# Side-chain changes in an antibody Fv against a DUF465 protein

The target was a DUF465 domain-containing protein from Gammaproteobacteria.

Target sequence: MYGVRHALAAEFPHFRHAIHRLKHEDPEFARLLAEYDATDKRIYGLERRGLPLPHPQLAALKRRRVALKDRLYRRIDEALGARGP

Starting Fv: VH: EVQLQESGPSLVKPSQTLSLTCSVTGDSVTSDWWSWIRKFPGNKLEYMGYIDDDGDTFYHPSLKSRISITRDTSKNQYYLQLNSVTTEDTATYYCASQLKFVWGAGTTVTVSS VL: DIVLTQSPATLSVTPGDSVSLSCRASQSVYNALHWYQQKSHESPRLLIKYAKTLESGIPSRFSGSGSGTDFTLSINSVETEDFGMYFCQQGLSDPLTFGGGTKLEIK

Predicted starting complex, target first:
């Protein structure tokens, strides 16, 4: 959604408890989550200012948010044992 | 060493509000997700709901109209309020930590006239 | 809601026997399945978290296996202190749910 925060737990509501677990048990997940949240907050701030579209800096941040989300999802998937050890 | 202790009345009349307190020591009430769970006569367990580290709540859908879970960060406590109780709410009530799997000792509440 | 079905409801054994308790989920919970023991007048005690991880301080005669929908708690050589109720709990999605329990009792 445009101009809305994209908290990871809102993007993956089925995995809300897994995200809570990993935030406290996996330091790299916690670091990636902090980067994701910071990137998301920055996108939100730029979109609230009504920047003209397309905007190269905004597009780059959105691509970074997607890349971080994919890395976070892979760690969730591994923690839940979807791929095994 | 996280420790949880429930406190509140052991007898509540039908239609009244059940109010329980969980006192948390050894951890901050803002550093985990904190649950209320009850065990009915006959050994059935029900996960009633929880309050997360941001203070947002989840409630079991069957209880949503009459349950409230709140916290007081200055007292390091969180609370259960269950409105309009009936005899079917007679149970042992537990508070529990989600990350650490630590449970309180439990408090038995009887709903009876 | 994810329903957890435990079987058998009651298991009568002699100390020294080895036993397996079953928990089946109505849909996949991945490895987010935990096992508790509850003795009379006590709060539940975590035995196994995330299907297979033995909790600190729990005897090694307890083990967990399974993933997805079918889970087993195994007790190798039951001791007299092991009699009581056993519950599985899924920690994947709200509302979190418990199984109906298995009573382990002396024969």
């Amino acid at each position: 959604m445009y101009g809305v925060r994209h908290a990871l737990a809102a993007e993956f509501p089925h995995f809300r408890h897994a995200i809570h677990r990993l935030k406290h048990e996996d330091p790299e997940f916690a670091r990636l989550l902090a980067e994701y949240d910071a990137t998301d907050k920055r996108i939100y701030g730029l979109e609230r200012r009504g920047l003209p579209l397309p905007h190269p800096q905004l597009a780059a941040l959105k691509r970074r948010r997607v890349a971080l989300k994919d890395r976070l999802y892979r760690r969730i998937d591994e923690a839940l044992g979807a791929r095994g050890p | 060493e996280v420790q949880l202790q429930e406190s509140g009345p052991s007898l509540v009349k039908p239609s009244q509000t059940l109010s329980l307190t969980c006192s948390v020591t050894g951890d901050s009430v803002t550093s985990d997700w904190w649950s209320w769970i009850r065990k009915f006569p006959g050994n059935k367990l029900e996960y009633m709901g929880y309050i997360d580290d941001d203070g947002d709540t989840f409630y079991h859908p069957s209880l949503k109209s009459r349950i409230s879970i709140t916290r007081d960060t200055s007292k390091n406590q969180y609370y259960l309020q269950l409105n309009s109780v009936t005899t079917e709410d007679t149970a042992t009530y537990y508070c529990a930590s989600q990350l650490k799997f630590v449970w309180g000792a439990g408090t038995t509440v009887t709903v009876s006239s | 809601d994810i329903v957890l079905t435990q079987s058998p409801a009651t298991l009568s054994v002699t100390p020294g026997d080895s036993v397996s308790l079953s928990c089946r989920a109505s849909q996949s919970v991945y490895n987010a399945l935990h096992w508790y023991q509850q003795k009379s007048h006590e709060s539940p005690r975590l035995l196994i978290k995330y299907a297979k991880t033995l909790e600190s301080g729990i005897p090694s005669r307890f083990s967990g296996s399974g993933s997805g929908t079918d889970f087993t708690l195994s007790i190798n050589s039951v001791e007299t202190e092991d009699f009581g109720m056993y519950f599985c709990q899924q920690g994947l999605s709200d509302p979190l749910t418990f199984g109906g329990g298995t009573k382990l009792e002396i024969k």

Every structure and outcome described here came from computation, and no affinity was measured.

## CDR-L1 and CDR-H1

Round 1 tried L:N31L in CDR-L1 (H: and L: mark the heavy and light chains, target residues have no prefix, and each chain is numbered sequentially). The asparagine hydrogen-bonded to the backbone of A79 and lay against L80, while its own backbone bonded to that of L80. Leucine was predicted to weaken binding greatly, so the starting design remained the incumbent, the best so far. The variant could not be placed reliably on the target. Leucine is similar in size but lacks the amide, which probably helped hold this loop to the target's main chain.

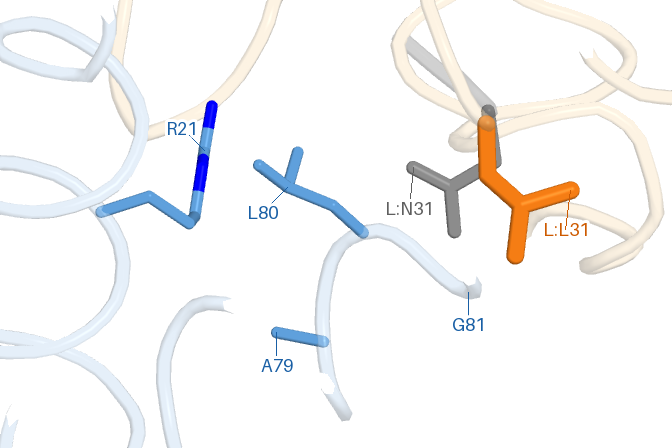
L:N31L beside R21, A79, L80 and G81, with the old side chain in gray, the new one in orange and target residues in blue. Only one of the repeated predictions is pictured each time, with dashes for its possible hydrogen bonds; a bond that most other predictions lack is treated as absent in the text.

Round 2 made H:D32Q in CDR-H1, where the aspartate hydrogen-bonded to H20. Predicted binding was essentially unchanged, and the change was not kept. Glutamine only grazed H20, suggesting that the original bond was worth little.

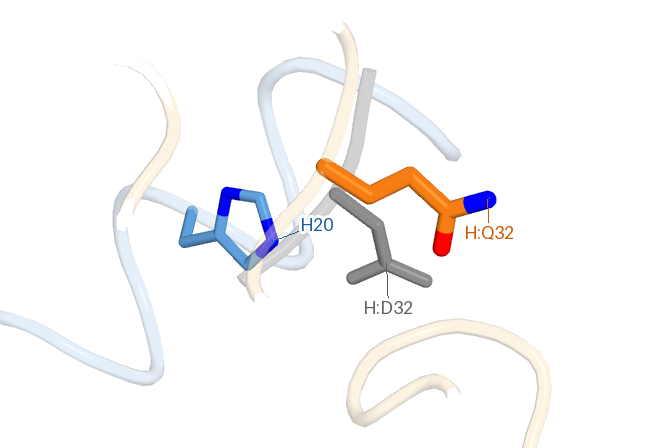
H:D32Q, shown with target H20.

In round 3, L:Y30K replaced a CDR-L1 tyrosine that rested on F15, L80 and A82. A severe loss of binding was predicted, and no dependable pose emerged. Those target residues are all nonpolar, and a flexible, charged lysine was presumably a poor substitute for a ring covering them.

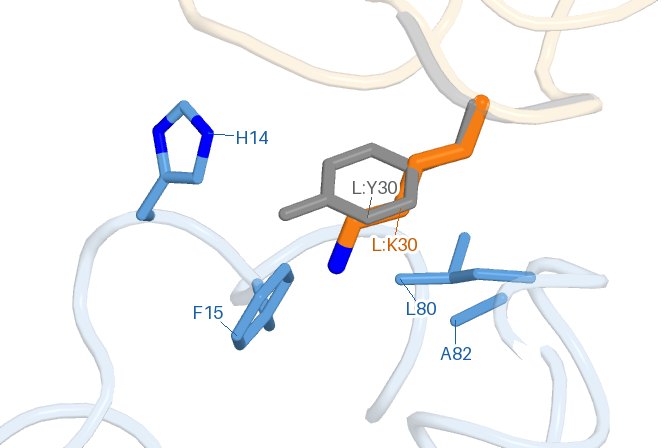
L:Y30K laid onto the earlier design's pose, with H14, F15, L80 and A82.

Round 4 changed the same tyrosine over the same patch with L:Y30F. This left predicted binding about where it was, and the incumbent stood. Phenylalanine kept the contacts with F15, L80 and A82. Taken with the lysine result, this implied that the ring did the work and the hydroxyl was dispensable.

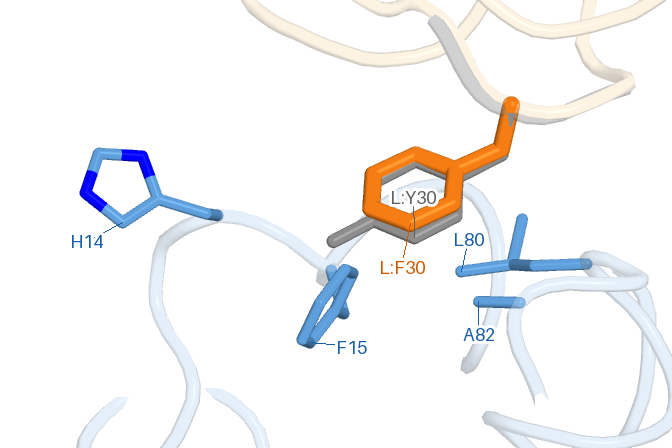
L:Y30F, shown with H14, F15, L80 and A82.

## Around target H14, F15 and H20

Round 5 introduced L:L92V in CDR-L3, whose leucine nestled against H14, F15 and L80. The change was predicted to weaken binding sharply and was discarded. The modelled complex was too uncertain to read contacts from. Valine is also hydrophobic, but it is shorter and branches nearer the backbone, so it may have failed to reach the patch.

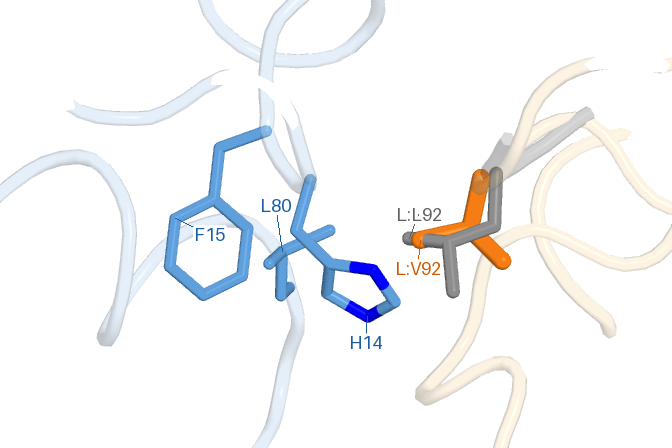
L:L92V with target H14, F15 and L80.

Round 6 returned to the aspartate that bonded to H20, this time with H:D32S. The prediction was again about level, and aspartate stayed. Serine made no consistent contact with the target, further evidence that this position contributed little.

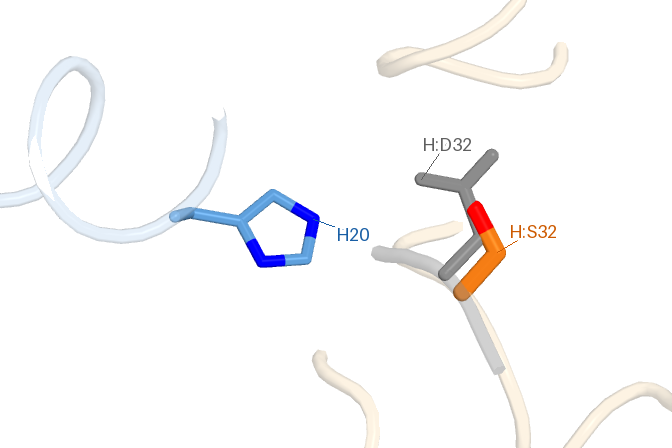
H:D32S, shown with target H20.

In round 7, L:S93H altered a CDR-L3 serine that merely brushed H14 and H17. Histidine was predicted to weaken binding and was not adopted. It retained only a glancing contact with H14. Such faint contacts do not explain the loss, though the larger ring may have disturbed the loop.

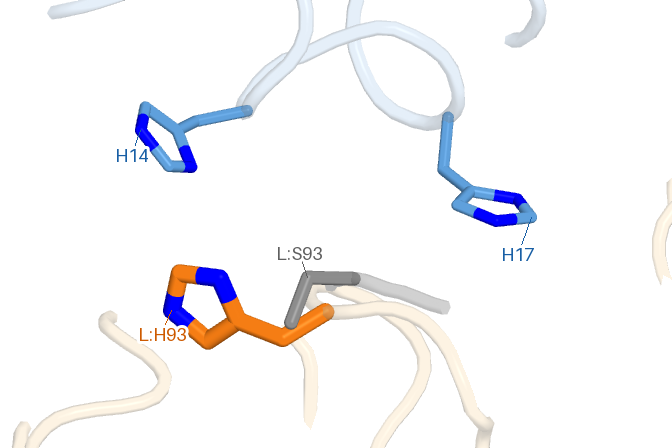
L:S93H with target H14 and H17.

Round 8 tested L:L92S, again at the leucine lying on H14, F15 and L80. Predicted binding fell steeply, so leucine was retained. As with valine, there was no trustworthy pose. Both replacements are shorter, one nonpolar and one polar, so the likeliest common cause was loss of leucine's reach and shape.

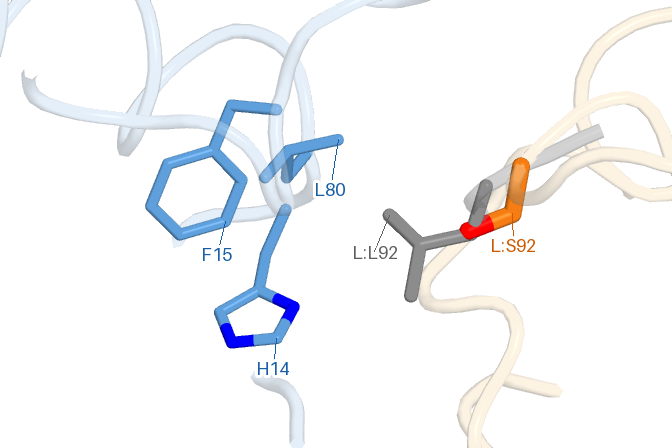
L:L92S with target H14, F15 and L80.

## The CDR3 loops and the target helix

Round 9 made H:Q98Y in CDR-H3, where glutamine hydrogen-bonded to H17. The change was predicted to strengthen binding, and this design became the incumbent. Tyrosine still bonded to H17 and also packed against H17 and H20. These histidines lie about a helical turn apart, and the gain plausibly came from covering both while preserving the polar contact.

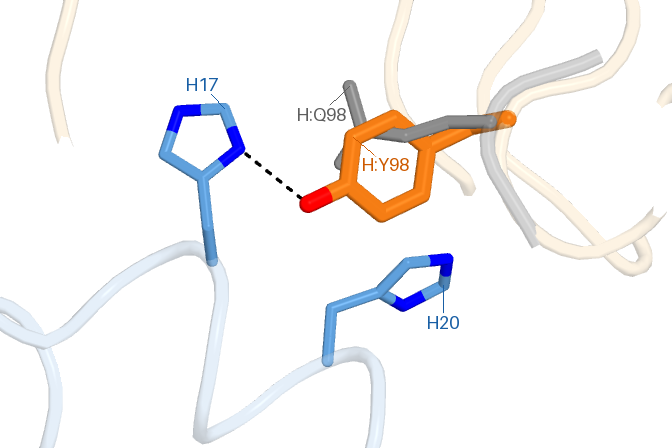
H:Q98Y with target H17 and H20.

On that background, round 10 tried L:G91S, at a CDR-L3 glycine in marginal contact with H17. It made no appreciable difference to predicted binding and was left out. Serine touched H17 just as lightly. There seemed to be room for a small side chain, but little for it to do.

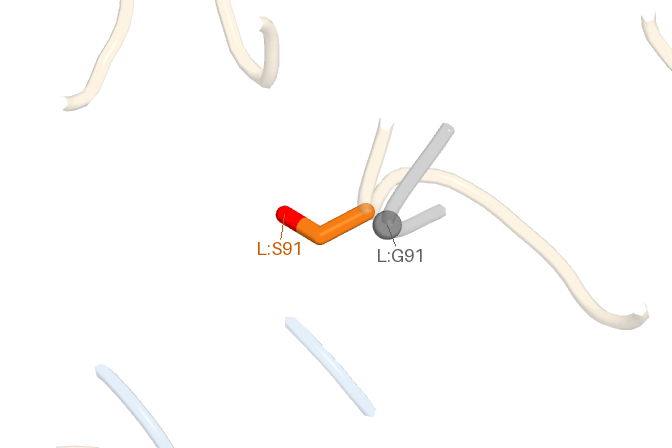
L:G91S, with no target residue near enough to be drawn.

In round 11, L:D94A replaced a CDR-L3 aspartate that both hydrogen-bonded to H17 and leaned on it. Binding was predicted to be far weaker, and the incumbent held. No reliable binding mode was found. A carboxylate is a good acceptor for a histidine NH, and alanine probably left H17 without an important partner.

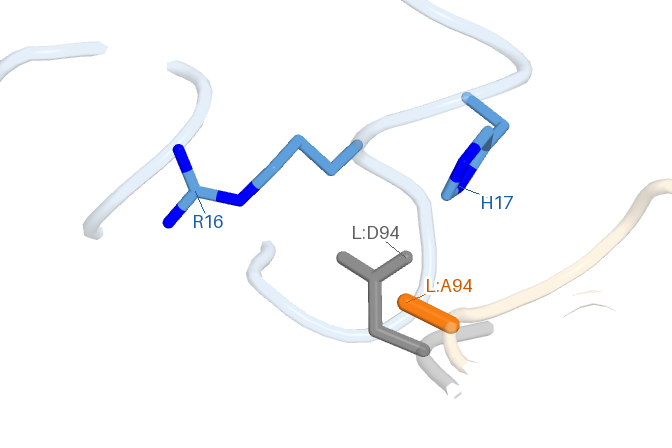
L:D94A with target R16 and H17.

Round 12 introduced H:F101W in CDR-H3, at a phenylalanine with no persistent target contact. Tryptophan was predicted to strengthen binding, and it joined H:Q98Y in the incumbent. It packed against R21, while L:Y50 lost its own packing on that arginine. The larger indole probably reached a surface that phenylalanine could not, and its electron-rich face is generally well suited to arginine.

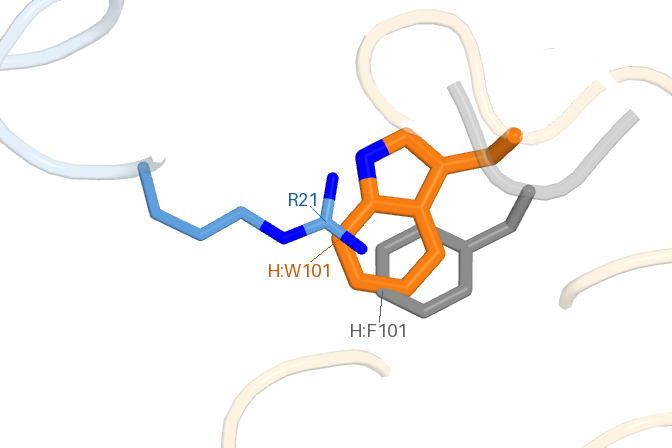
H:F101W, shown with target R21.

Round 13 made H:Y98I. By now this tyrosine hydrogen-bonded to H17 and R21, packed against both and against H20, and also bonded to R21 through its backbone. Isoleucine was predicted to weaken binding greatly, so tyrosine stayed. Only the backbone bond survived at this position. Elsewhere, H:L99 gained packing on R21 and L:L92 regained it on F15 and L80, but H:F58 lost its packing on R16, as did L:Y50 on E25. Hydrophobic bulk alone was apparently not enough: glutamine had offered hydrogen bonding, tyrosine added a broad ring, and the isoleucine side chain supplied neither.

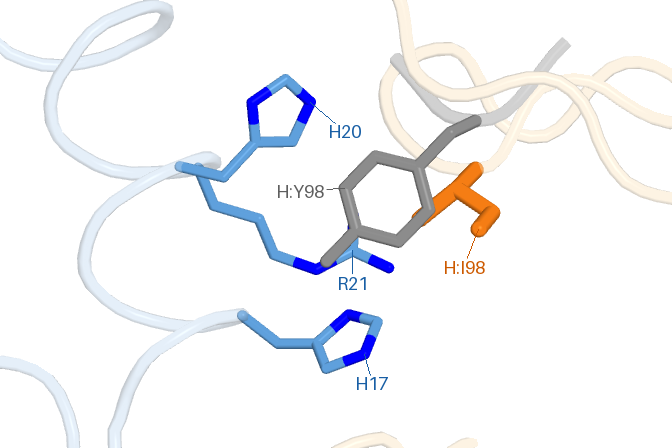
H:Y98I with target H17, H20 and R21.

Round 14 revisited the aspartate that bonded to and rested on H17, with L:D94L. The computed outcome was a large loss of binding, and the change was dropped. This variant also lacked a credible pose. Leucine roughly preserves the bulk that alanine removed, so the shared failure pointed to the missing carboxylate rather than to size.

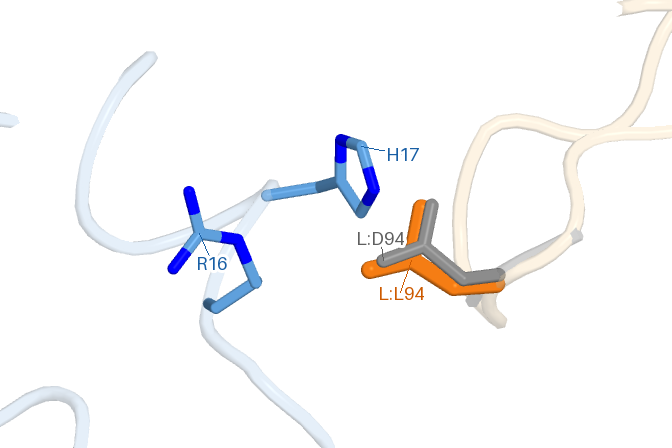
L:D94L laid onto the earlier design's pose, with R16 and H17.

## The CDR2 tyrosines

In round 15, L:Y50P replaced the CDR-L2 tyrosine, which in the incumbent hydrogen-bonded to E25 and lay against it. Proline was predicted to weaken binding and was not carried forward. It had no stable contact with the target, although L:Y30 picked up packing on A82 and L:L92 on F15. Losing the E25 interaction was the simplest explanation, but proline may also have constrained the backbone unfavorably.

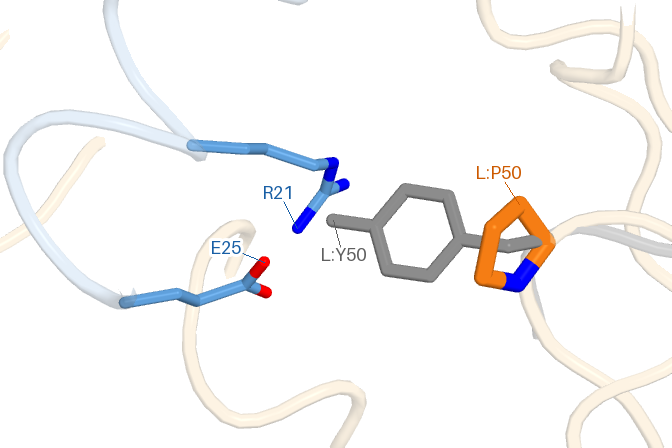
L:Y50P with target R21 and E25.

Round 16 tried H:Y50W in CDR-H2, where tyrosine hydrogen-bonded to R16 and H17 and packed against H17. Weaker binding was predicted, leaving the incumbent in place. Tryptophan lay against R16 and H17 but bonded to neither, and H:F58 lost its packing on R16. A larger ring apparently could not make up for a well-placed hydroxyl.

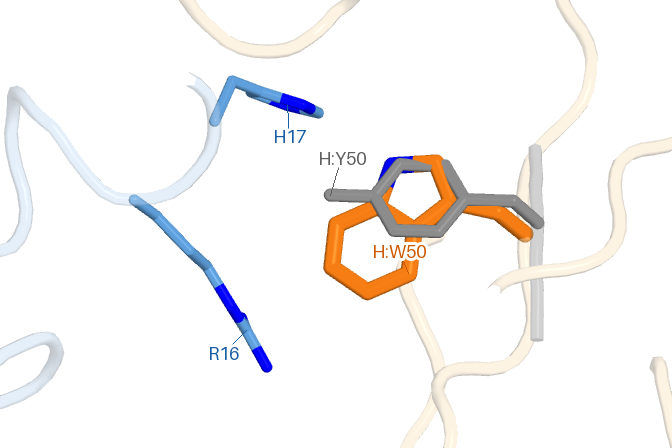
H:Y50W with target R16 and H17.

## The interface as a whole

The best design was the incumbent from round 12, carrying H:Q98Y/H:F101W. It was predicted to bind far more strongly than the starting Fv, although its interface was modelled with only moderate confidence.

Final Fv: VH: EVQLQESGPSLVKPSQTLSLTCSVTGDSVTSDWWSWIRKFPGNKLEYMGYIDDDGDTFYHPSLKSRISITRDTSKNQYYLQLNSVTTEDTATYYCASYLKWVWGAGTTVTVSS VL: DIVLTQSPATLSVTPGDSVSLSCRASQSVYNALHWYQQKSHESPRLLIKYAKTLESGIPSRFSGSGSGTDFTLSINSVETEDFGMYFCQQGLSDPLTFGGGTKLEIK

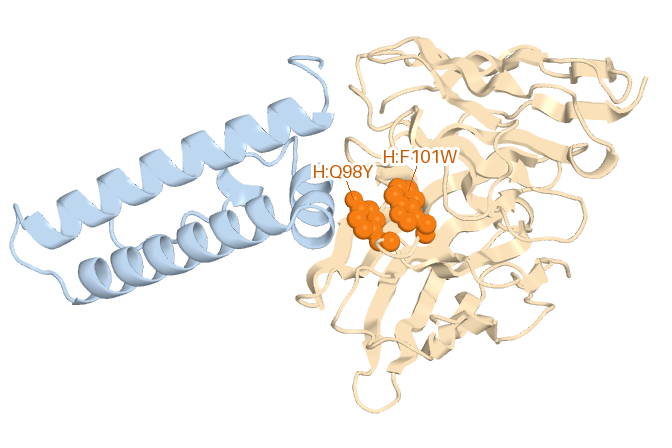
The whole final complex, with the target in pale blue, the binder in pale orange and the side chains of H:Q98Y/H:F101W as orange spheres.

The predictions favored a binder that met the helix from R16 to E25 with aromatic rings and well-placed hydrogen bonds. H17 was the center, engaged by tyrosine at H:98, tyrosine at H:50 and aspartate at L:94. Further along, R21 was best served by tryptophan at H:101 together with H:Y98, and E25 by tyrosine at L:50. H:W33, H:F58, H:L99, L:L96 and the salt bridge from H:D52 to R16 also lined this helix, but were never varied.

On the neighboring patch around F15 and L80, the predictions favored an aromatic ring at L:30, either tyrosine or phenylalanine, and asparagine at L:31 to bond to the target backbone. Leucine was preferred at L:92 in the starting design, though it was no longer a steady contact in the final model. H:32 tolerated glutamine or serine, and L:91 serine, without benefit.

The changes to avoid, on these predictions, were those that removed hydrogen bonds at L:31, L:94, H:98 or either position 50, put lysine on the nonpolar patch, shortened L:L92, or placed histidine at L:93. A larger aromatic side chain helped where it added packing without giving up that position's polar contacts.